Mutating an antibody Fv against a FabZ family dehydratase

Our starting design is an antibody Fv that sits over the end of a helix and the neighbouring loops of its target, a 3-hydroxyacyl-ACP dehydratase FabZ family protein from Streptomycetaceae. Every structure and every change in binding here is a computed prediction, unconfirmed by measurement.

The target sequence: MMLRQFCAPLTAVDSVNTESVSEVTARKDIRAGDPYLSGHYPHFTIYPGIFIIESVGQAVRAHVTRHHGAAYRAELVEVSSVRFTAPLVPGNTLELNARLTPGEQDSDLFRVKADARREDGARCAQMTLTFRLEDRNA

The starting design: VH: QVQLVQSGAEVKKPGASVKVSCKASGYTETFYYIEWVRQAPRQGLEWMGEIGNNGRLPRLNQKFKDRVTMTRDTSTSTVYMELSSLRSEDTAVYYCARREYLDRVYYWGQGTLVTVSS VL: DIVMTQTPLSLSVTPGQPASISCRSSQSLVENFGVVYLYWYLHKPGQPPQLLIYEASNRASGVPDRFSGSGSGTDFTLKISRVEAEDVGVYYCMQAFQRPPTFGGGTKVEIK

Computed backbone of the complex, before any changes:
């Protein structure tokens, strides 16, 4: 009775380390049963690059909650660059490292430079994103 | 240890402004927010806003947005809260507090009594 | 704004007896079955407020284990298993789920 896993919310990170004010790291095991792979089984399945961006987003959101507070959230407002290289397939572990750099004084913008790798060290993605620190709305 | 020291008590007339300072001392490895909370006589606690040491915009309670200004002097580790157009109902003890990660507020200033009377 | 309602408004407790304080929020303070953004403070006369409980149920550093918090969603409880003289003051619940953070009206705890 696994039919409804594909309707579940996408979980793009399994663990996140938010202790550093300037960096966040995260891991995700890529699993054959993940909802984003629905509809193409038993096709060769690659973890889509757009979901790597979502993984970075979830890690950044966790970092914002820890350091700014629960009443804050992060909104992705710009993808300045993104490059996808080595593929991610079931059995791989996605390893993310993201560095956060504040924008101008008296601004809610901040930049994120993220590096995504497999467990064997191959780079899967490299990106530069801009987020805005926003209030959580009811 | 972390310590917050506020400026002394003030007596003001209606229509004036008051500027309360909050100086932070002690070691920290991360940025933090300075919260401002007040308590009027026979009233509960009321959040006024916050400002961080991280260059982000202050966040103000909409109730006070037009009358409250929060600023920071990074060279002295001092935050200021200024409340303008004072009314008698602004008579309160004003606290600054340091909000750490995960919304934990462990450190509070001693409070500053502001009395607004004609 | 999220309205926080505390009951009772005051408690008079014999030393060594338990105390229980209720807090209700006008909307849920839970995000995705995860963290609960509810906090308890003690405000003693002549002192600044003191954090007792964070995230509904976790004791802050240095807080005795006679203090415990519970609840989820909209209904929360602070319990003191044995009230001591040093526990006198006004207890406040507070939500940090959304801005502005808001406090309950307070519960004054006194010793008989």
């Amino acid at each position: 009775m696994m039919l409804r896993q594909f309707c579940a919310p996408l979980t793009a990170v399994d663990s996140v380390n938010t202790e550093s004010v300037s960096e966040v790291t995260a891991r995700k095991d890529i699993r054959a049963g993940d909802p984003y792979l629905s509809g193409h089984y038993p096709h060769f399945t690659i973890y889509p690059g757009i979901f790597i961006i979502e993984s970075v987003g979830q890690a950044v959101r966790a970092h914002v909650t820890r350091h700014h507070g629960a009443a804050y959230r992060a909104e992705l407002v710009e993808v300045s660059s993104v490059r996808f290289t080595a593929p991610l397939v079931p059995g791989n572990t996605l390893e993310l490292n993201a560095r956060l750099t504040p924008g101008e004084q008296d601004s809610d913008l901040f930049r994120v430079k993220a590096d995504a790798r497999r467990e064997d060290g191959a780079r899967c993605a490299q990106m530069t994103l801009t987020f805005r620190l926003e209030d959580r709305n009811a | 240890q972390v310590q917050l020291v506020q400026s002394g008590a003030e007596v003001k007339k209606p229509g004036a402004s008051v500027k309360v300072s909050c100086k932070a001392s002690g070691y920290t490895e991360t940025f933090y927010y300075i919260e401002w909370v007040r308590q009027a006589p026979r009233q509960g606690l009321e959040w006024m806003g916050e400002i961080g040491n991280n260059g982000r915009l202050p966040r103000l309670n909409q109730k006070f947005k037009d009358r409250v200004t929060m600023t920071r002097d990074t060279s002295t580790s001092t935050v200021y809260m200024e409340l303008s157009s004072l009314r008698s109902e602004d008579t309160a003890v004003y606290y600054c507090a340091r909000r750490e990660y995960l919304d934990r507020v462990y450190y509070w200033g001693q409070g500053t009594l502001v009395t607004v009377s004609s | 704004d999220i309205v926080m309602t505390q009951t009772p408004l005051s408690l008079s407790v014999t030393p060594g007896q338990p105390a229980s304080i209720s807090c209700r929020s006008s909307q849920s303070l839970v995000e995705n079955f995860g963290v609960v953004y509810l906090y308890w403070y003690l405000h003693k006369p002549g002192q600044p407020p003191q954090l007792l409980i964070y995230e509904a149920s976790n004791r802050a550093s240095g807080v005795p284990d006679r203090f415990s918090g519970s609840g989820s969603g909209t209904d929360f409880t602070l319990k003191i298993s044995r009230v001591e003289a040093e526990d006198v003051g006004v207890y406040y619940c507070m939500q940090a789920f959304q801005r502005p953070p808001t406090f309950g009206g307070g519960t004054k705890v006194e010793i008989k």

Numbering runs sequentially along each chain, and antibody residues are always called heavy or light. Heavy CDR3 holds the backbone where the target's helix ends, around Arg66 and His68. Heavy CDR2 lies along the target loop from Gly103 to Asp108, while the light chain reaches target Ala70, Asp135 and Arg136. Both chains meet at target Tyr72. This is our first working design, the best so far, against which a variant is judged.

We begin with heavy Leu57His and heavy Arg59His. Computationally, this variant binds far less favorably than the working design. Heavy Leu57 rests on target Asp106 and Asp108, and heavy Arg59 forms salt bridges with target Asp108 and Asp135. With the histidines, the antibody docks differently, placing them near target His67 and His68. Histidine is shorter than arginine and mostly neutral, so a charged anchor has plausibly gone, though we cannot separate the mutations.

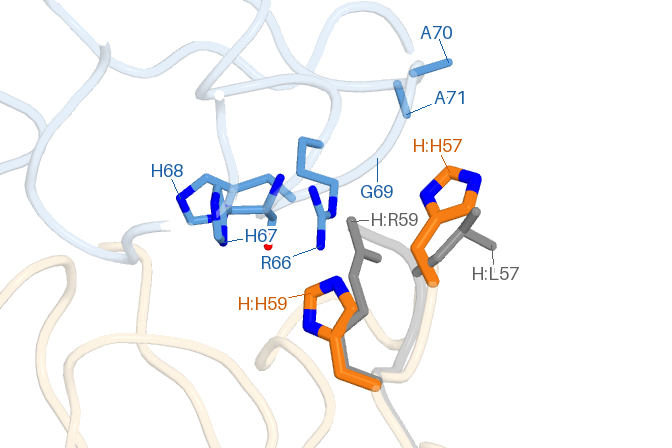
Heavy Leu57His and Arg59His near target Arg66 to Ala71, with the old binder laid onto the new pose, old side chains gray, new ones orange and target residues blue. Throughout, dashed lines are the polar contacts of just the one model drawn; only those that persist from model to model count as bonds in the text.

With heavy Leu102Ile, the antibody is predicted to hold the target far less firmly. The leucine lies against target Arg66, and their backbones share a hydrogen bond. The variant cannot be placed reliably on the target. Isoleucine branches right beside the backbone, which may disturb the loop shape that this bond needs.

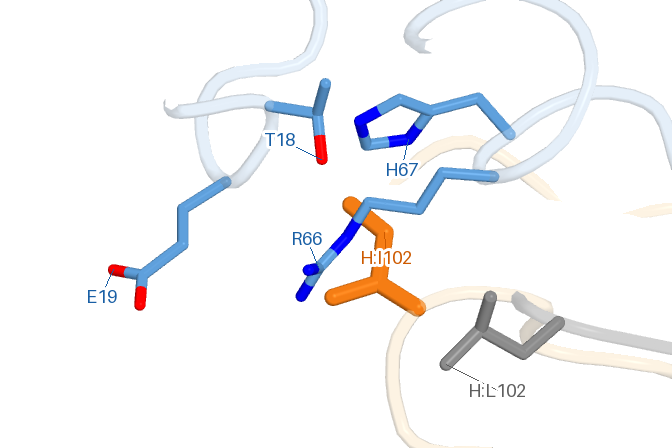
Heavy Leu102Ile, laid onto the earlier pose, near target Thr18, Glu19, Arg66 and His67.

Introduce light Tyr37Asn and what you get is a decline in predicted binding. The tyrosine covers target Ala70, which the shorter asparagine hardly reaches. Heavy Glu50 also loses its packing against target Tyr72, and heavy Leu57 its hydrogen bond to target Asp108. The ring may help seat the wider interface.

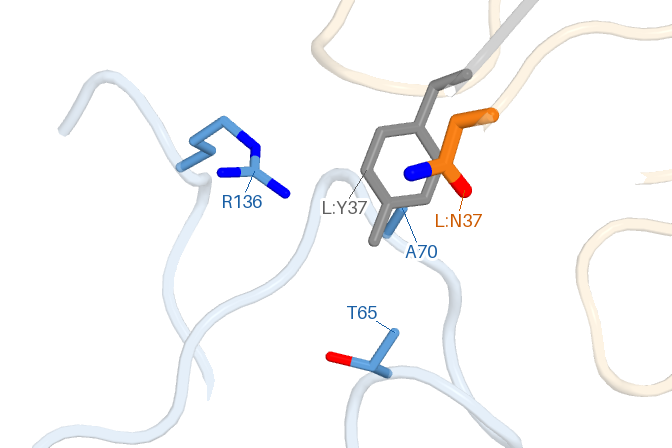
Light Tyr37Asn with target Thr65, Ala70 and Arg136.

Per the model, heavy Phe31Gln with heavy Gly55His probably leaves recognition of the target intact. The glutamine keeps contact with target Val21 but gives up His67 and His68. The histidine trades a backbone hydrogen bond with target Asp106 for packing against Gln105, and heavy Tyr101 picks up target Thr18 and His67. Gains and losses may cancel, and we keep neither mutation.

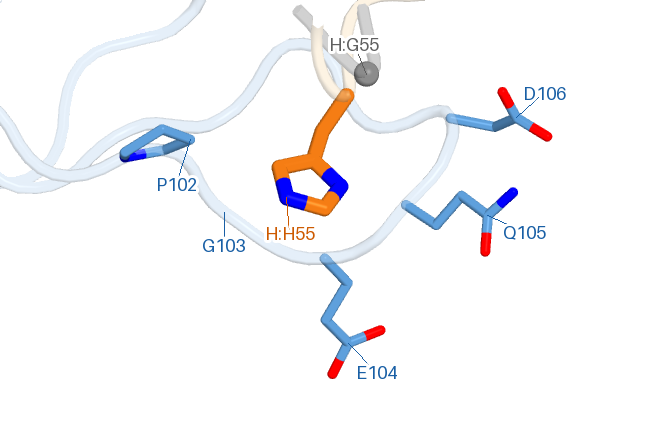
Heavy Gly55His beside target Pro102 to Asp106.

In silico, light Glu31Phe should raise affinity for the target. The glutamate forms a salt bridge with target Arg136, whereas the phenylalanine lies across target Thr65, Ala70 and Arg136. Covering this patch with a ring seems worth more than a charge pair that competes with water, even though heavy CDR2 loses some contacts. This variant becomes the working design.

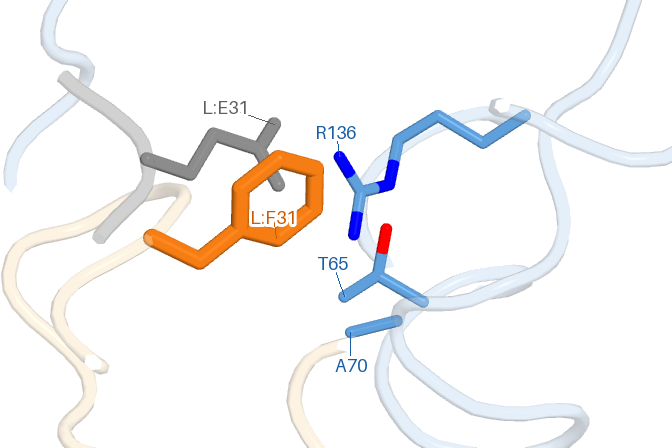
Light Glu31Phe with target Thr65, Ala70 and Arg136.

Once heavy Gly55Phe and heavy Arg56Gly are made, the modelled interaction is strengthened. Beforehand, heavy Gly55 bonds to the backbone of target Asp106, and heavy Arg56 only leans on target Leu133. Now the phenylalanine nestles among target His68, Pro102, Leu109, Phe110 and Leu133, while the new glycine makes backbone hydrogen bonds with target Gln105 and Ser107. The likely picture is a ring filling a largely hydrophobic pocket, with a flexible neighbour letting the backbones meet. We carry both forward, and they share the credit.

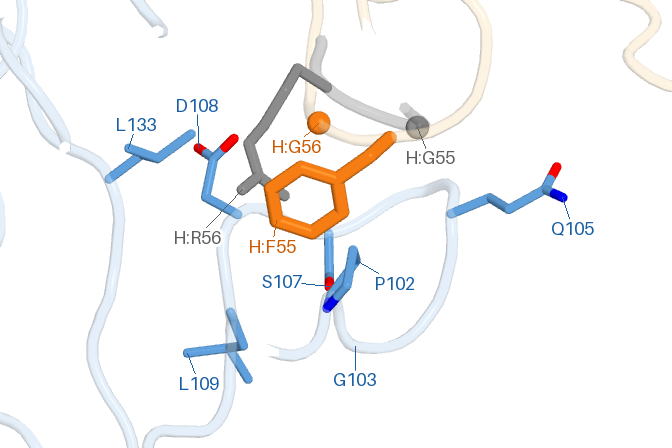
Heavy Gly55Phe and Arg56Gly with target Pro102, Gln105, Ser107, Leu109 and Leu133.

Computationally, the variant carrying heavy Glu50Ile and heavy Asn54Val binds far less favorably than the working design. The glutamate touches target Tyr72 and hydrogen-bonds to it, while isoleucine, with no polar group to offer, scarcely meets it. Heavy position 54 only grazes target Gln105 either way. Light Arg99 also loses its hydrogen bond to target Tyr72, so depriving that tyrosine of partners is a reasonable explanation, although the valine could also strain its loop.

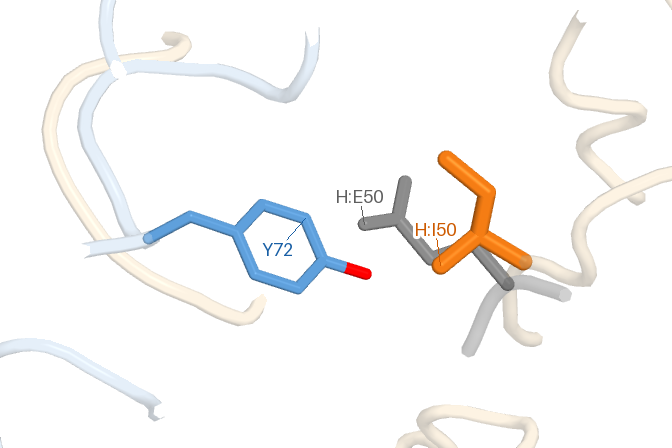
Heavy Glu50Ile beside target Tyr72.

With heavy Tyr33Thr, the antibody is expected to hold the target about as firmly. The tyrosine hydrogen-bonds to target His68 and presses against it and Tyr72, yet the threonine makes no lasting contact. Heavy Tyr101 gains target Thr18 and Glu19, but other contacts fall away, so the contacts do not readily explain this tolerance. The working design keeps its tyrosine.

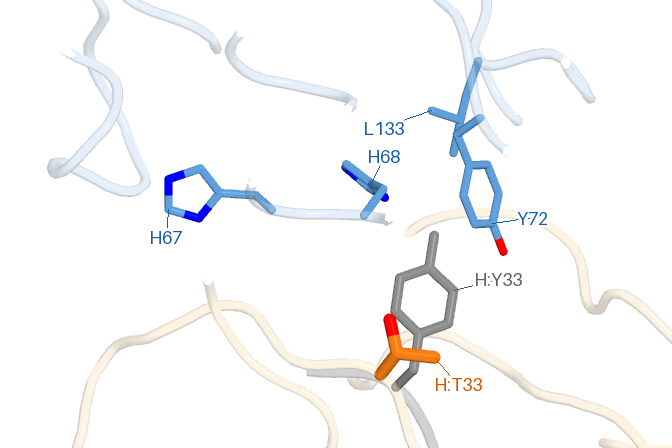
Heavy Tyr33Thr with target His67, His68, Tyr72 and Leu133.

Introduce heavy Leu57Asp with light Tyr37His and you get a steep decline in predicted binding. The leucine runs along target Asp106, Ser107 and Asp108, and the tyrosine covers target Ala70. The variant has no dependable docking to inspect. We can suspect repulsion among the aspartates, poorer cover from the smaller ring, or both.

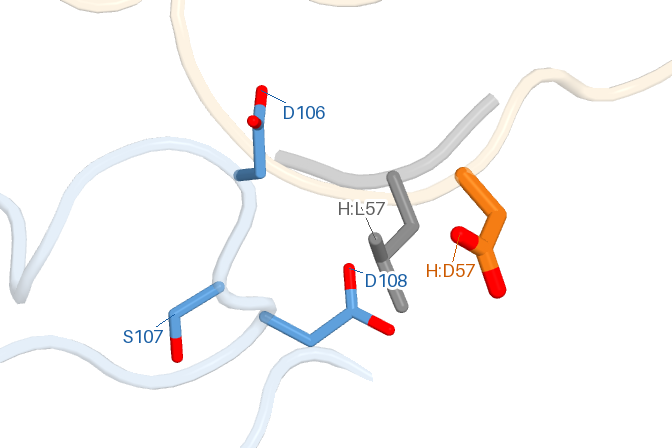
Heavy Leu57Asp with target Asp106, Ser107 and Asp108.

Per the model, heavy Tyr33Leu with light Arg99Ala probably impairs recognition severely. Both original residues touch target Tyr72, and the arginine also contacts target Ala71 and pairs with Asp135. Where the variant sits is uncertain. Since threonine is tolerated at heavy position 33, suspicion falls on losing the arginine, but leucine may bring trouble of its own.

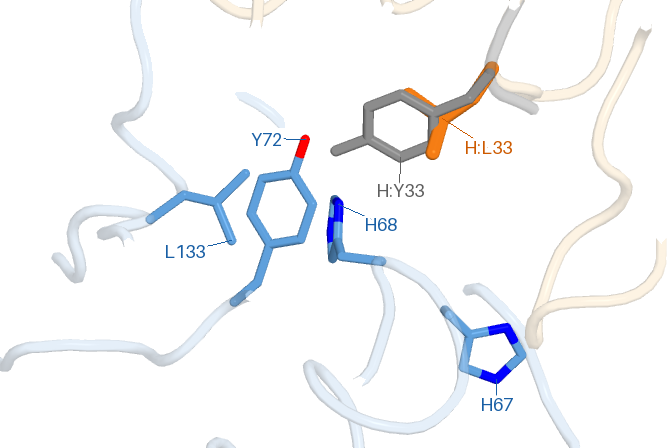
Heavy Tyr33Leu, laid onto the earlier pose, near target His67, His68, Tyr72 and Leu133.

In silico, heavy Asp103Tyr with light Arg99Asp should lower affinity sharply. Heavy Asp103 hydrogen-bonds to the backbone of target Ala70, and light Arg99 pairs with target Asp135. No convincing complex emerges for the variant. An acid facing that target aspartate would probably be repelled, and the bulky tyrosine may add crowding.

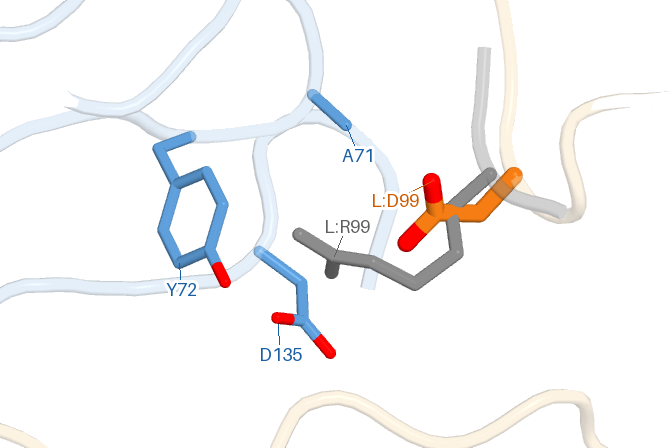
Light Arg99Asp, laid onto the earlier pose, near target Ala71, Tyr72 and Asp135.

Once heavy Arg59Glu and light Phe31Tyr are made, the predicted interaction is badly undermined, with no settled placement on the target. The first mutation reverses the charge that bridges target Asp108 and Asp135. The second adds a hydroxyl to the ring covering target Thr65, Ala70 and Arg136. Charge reversal looks the likelier cause, though neither is tested alone.

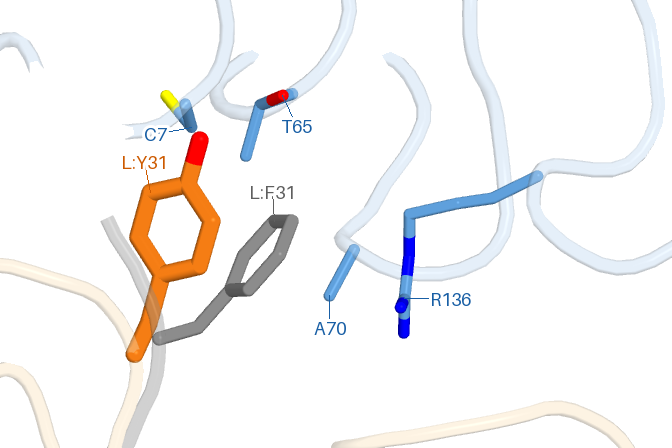
Light Phe31Tyr, laid onto the earlier pose, near target Cys7, Thr65, Ala70 and Arg136.

Computationally, the variant carrying heavy Arg99Lys and heavy Leu102Gly binds comparably to the working design. Lysine keeps the hydrogen bond to the backbone of target His68. Glycine loses the packing against target Arg66 but preserves the backbone bond. Recall how poorly isoleucine fares there: backbone geometry seems to matter more than side-chain bulk. We leave the working design as it is.

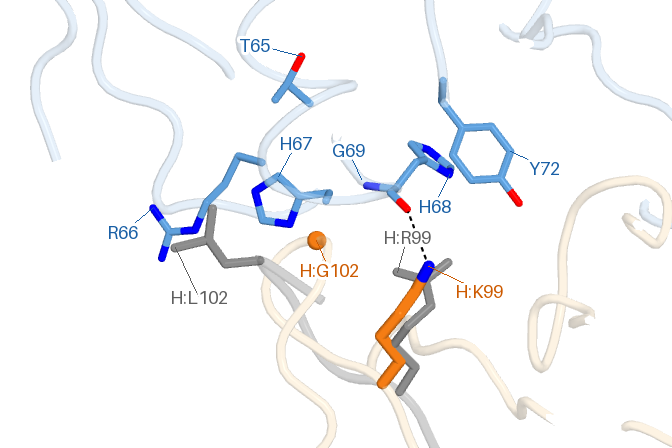
Heavy Arg99Lys and Leu102Gly with target Thr65 to Gly69 and Tyr72.

With light Arg99Lys, the antibody is predicted to hold on about as firmly. Lysine still lies against target Ala71 and Tyr72, but lacks the hydrogen bond to Tyr72 and the salt bridge to Asp135. Set beside the alanine and aspartate variants, this suggests that a long, positive side chain suffices without those particular bonds. The arginine stays.

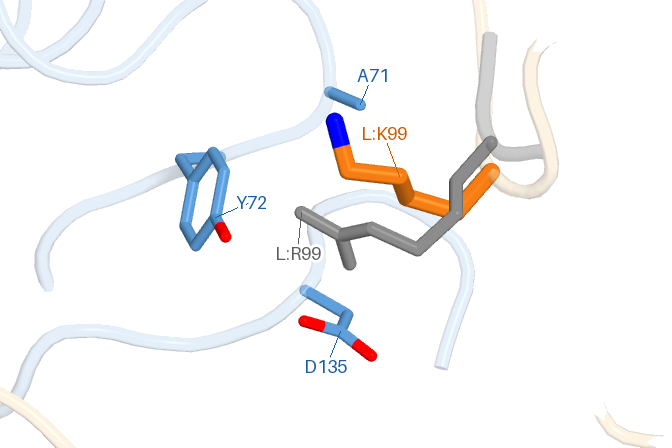
Light Arg99Lys with target Ala71, Tyr72 and Asp135.

Introduce heavy Leu57Arg with light Ala96Leu and you get an improvement in computed binding. The arginine keeps the packing and backbone hydrogen bond to target Asp108, while letting go of Asp106 and Ser107. Light position 96 only brushes target Ala70, before and after. Positive charge may suit the acidic loop, but the new arginine forms no salt bridge. Heavy Tyr101 regains target Thr18, as it also does in variants that bring no benefit, so the contacts leave the cause open. We keep both mutations.

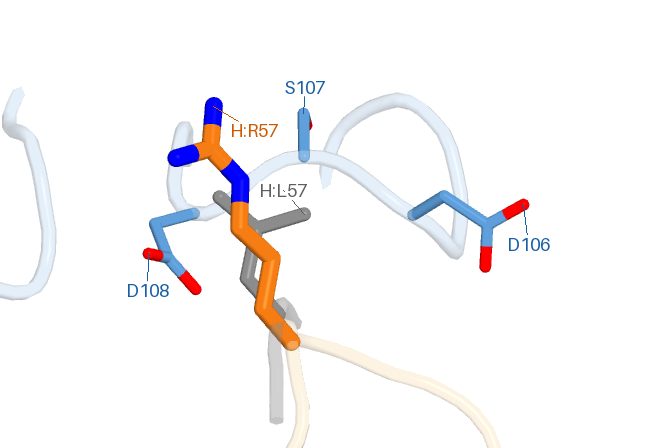
Heavy Leu57Arg with target Asp106, Ser107 and Asp108.

That gives us the best design overall, carrying heavy Gly55Phe, Arg56Gly and Leu57Arg with light Glu31Phe and Ala96Leu. It is predicted to bind far better than the start, and its interface is modelled with confidence.

The final design: VH: QVQLVQSGAEVKKPGASVKVSCKASGYTETFYYIEWVRQAPRQGLEWMGEIGNNFGRPRLNQKFKDRVTMTRDTSTSTVYMELSSLRSEDTAVYYCARREYLDRVYYWGQGTLVTVSS VL: DIVMTQTPLSLSVTPGQPASISCRSSQSLVFNFGVVYLYWYLHKPGQPPQLLIYEASNRASGVPDRFSGSGSGTDFTLKISRVEAEDVGVYYCMQLFQRPPTFGGGTKVEIK

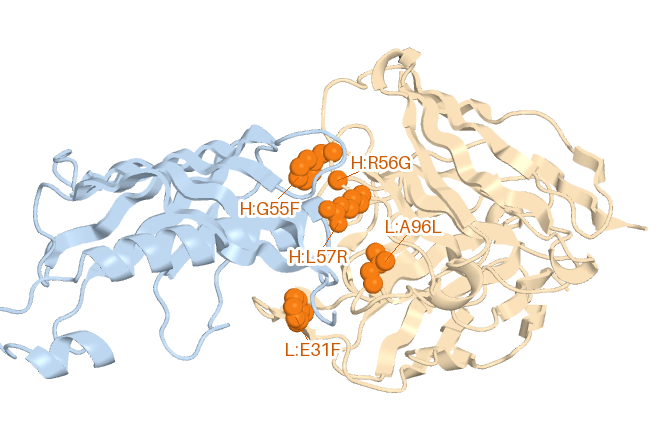
The whole final complex, with the target pale blue, the binder pale orange and side chains that differ from the start as orange spheres.

So what does this target want? The predictions favor phenylalanine at light 31, over target Thr65, Ala70 and Arg136, with light Tyr37 retained nearby. They favor phenylalanine at heavy 55, in the pocket by target Pro102, Leu109 and Phe110, paired with glycine at heavy 56. Toward target Asp108 and Asp135, they favor positive side chains: arginine at heavy 57 and 59, and arginine or lysine at light 99. They also favor keeping heavy Glu50 as a polar partner for target Tyr72, and the hydrogen bonds from heavy 99 and 102 to the backbone at the helix end.

They argue against acids at heavy 57, heavy 59 or light 99, short side chains at light 37 or 99, a nonpolar residue at heavy 50, and isoleucine at heavy 102. Many of these lessons rest on paired mutations, so hold those more loosely than the ones a single change reveals.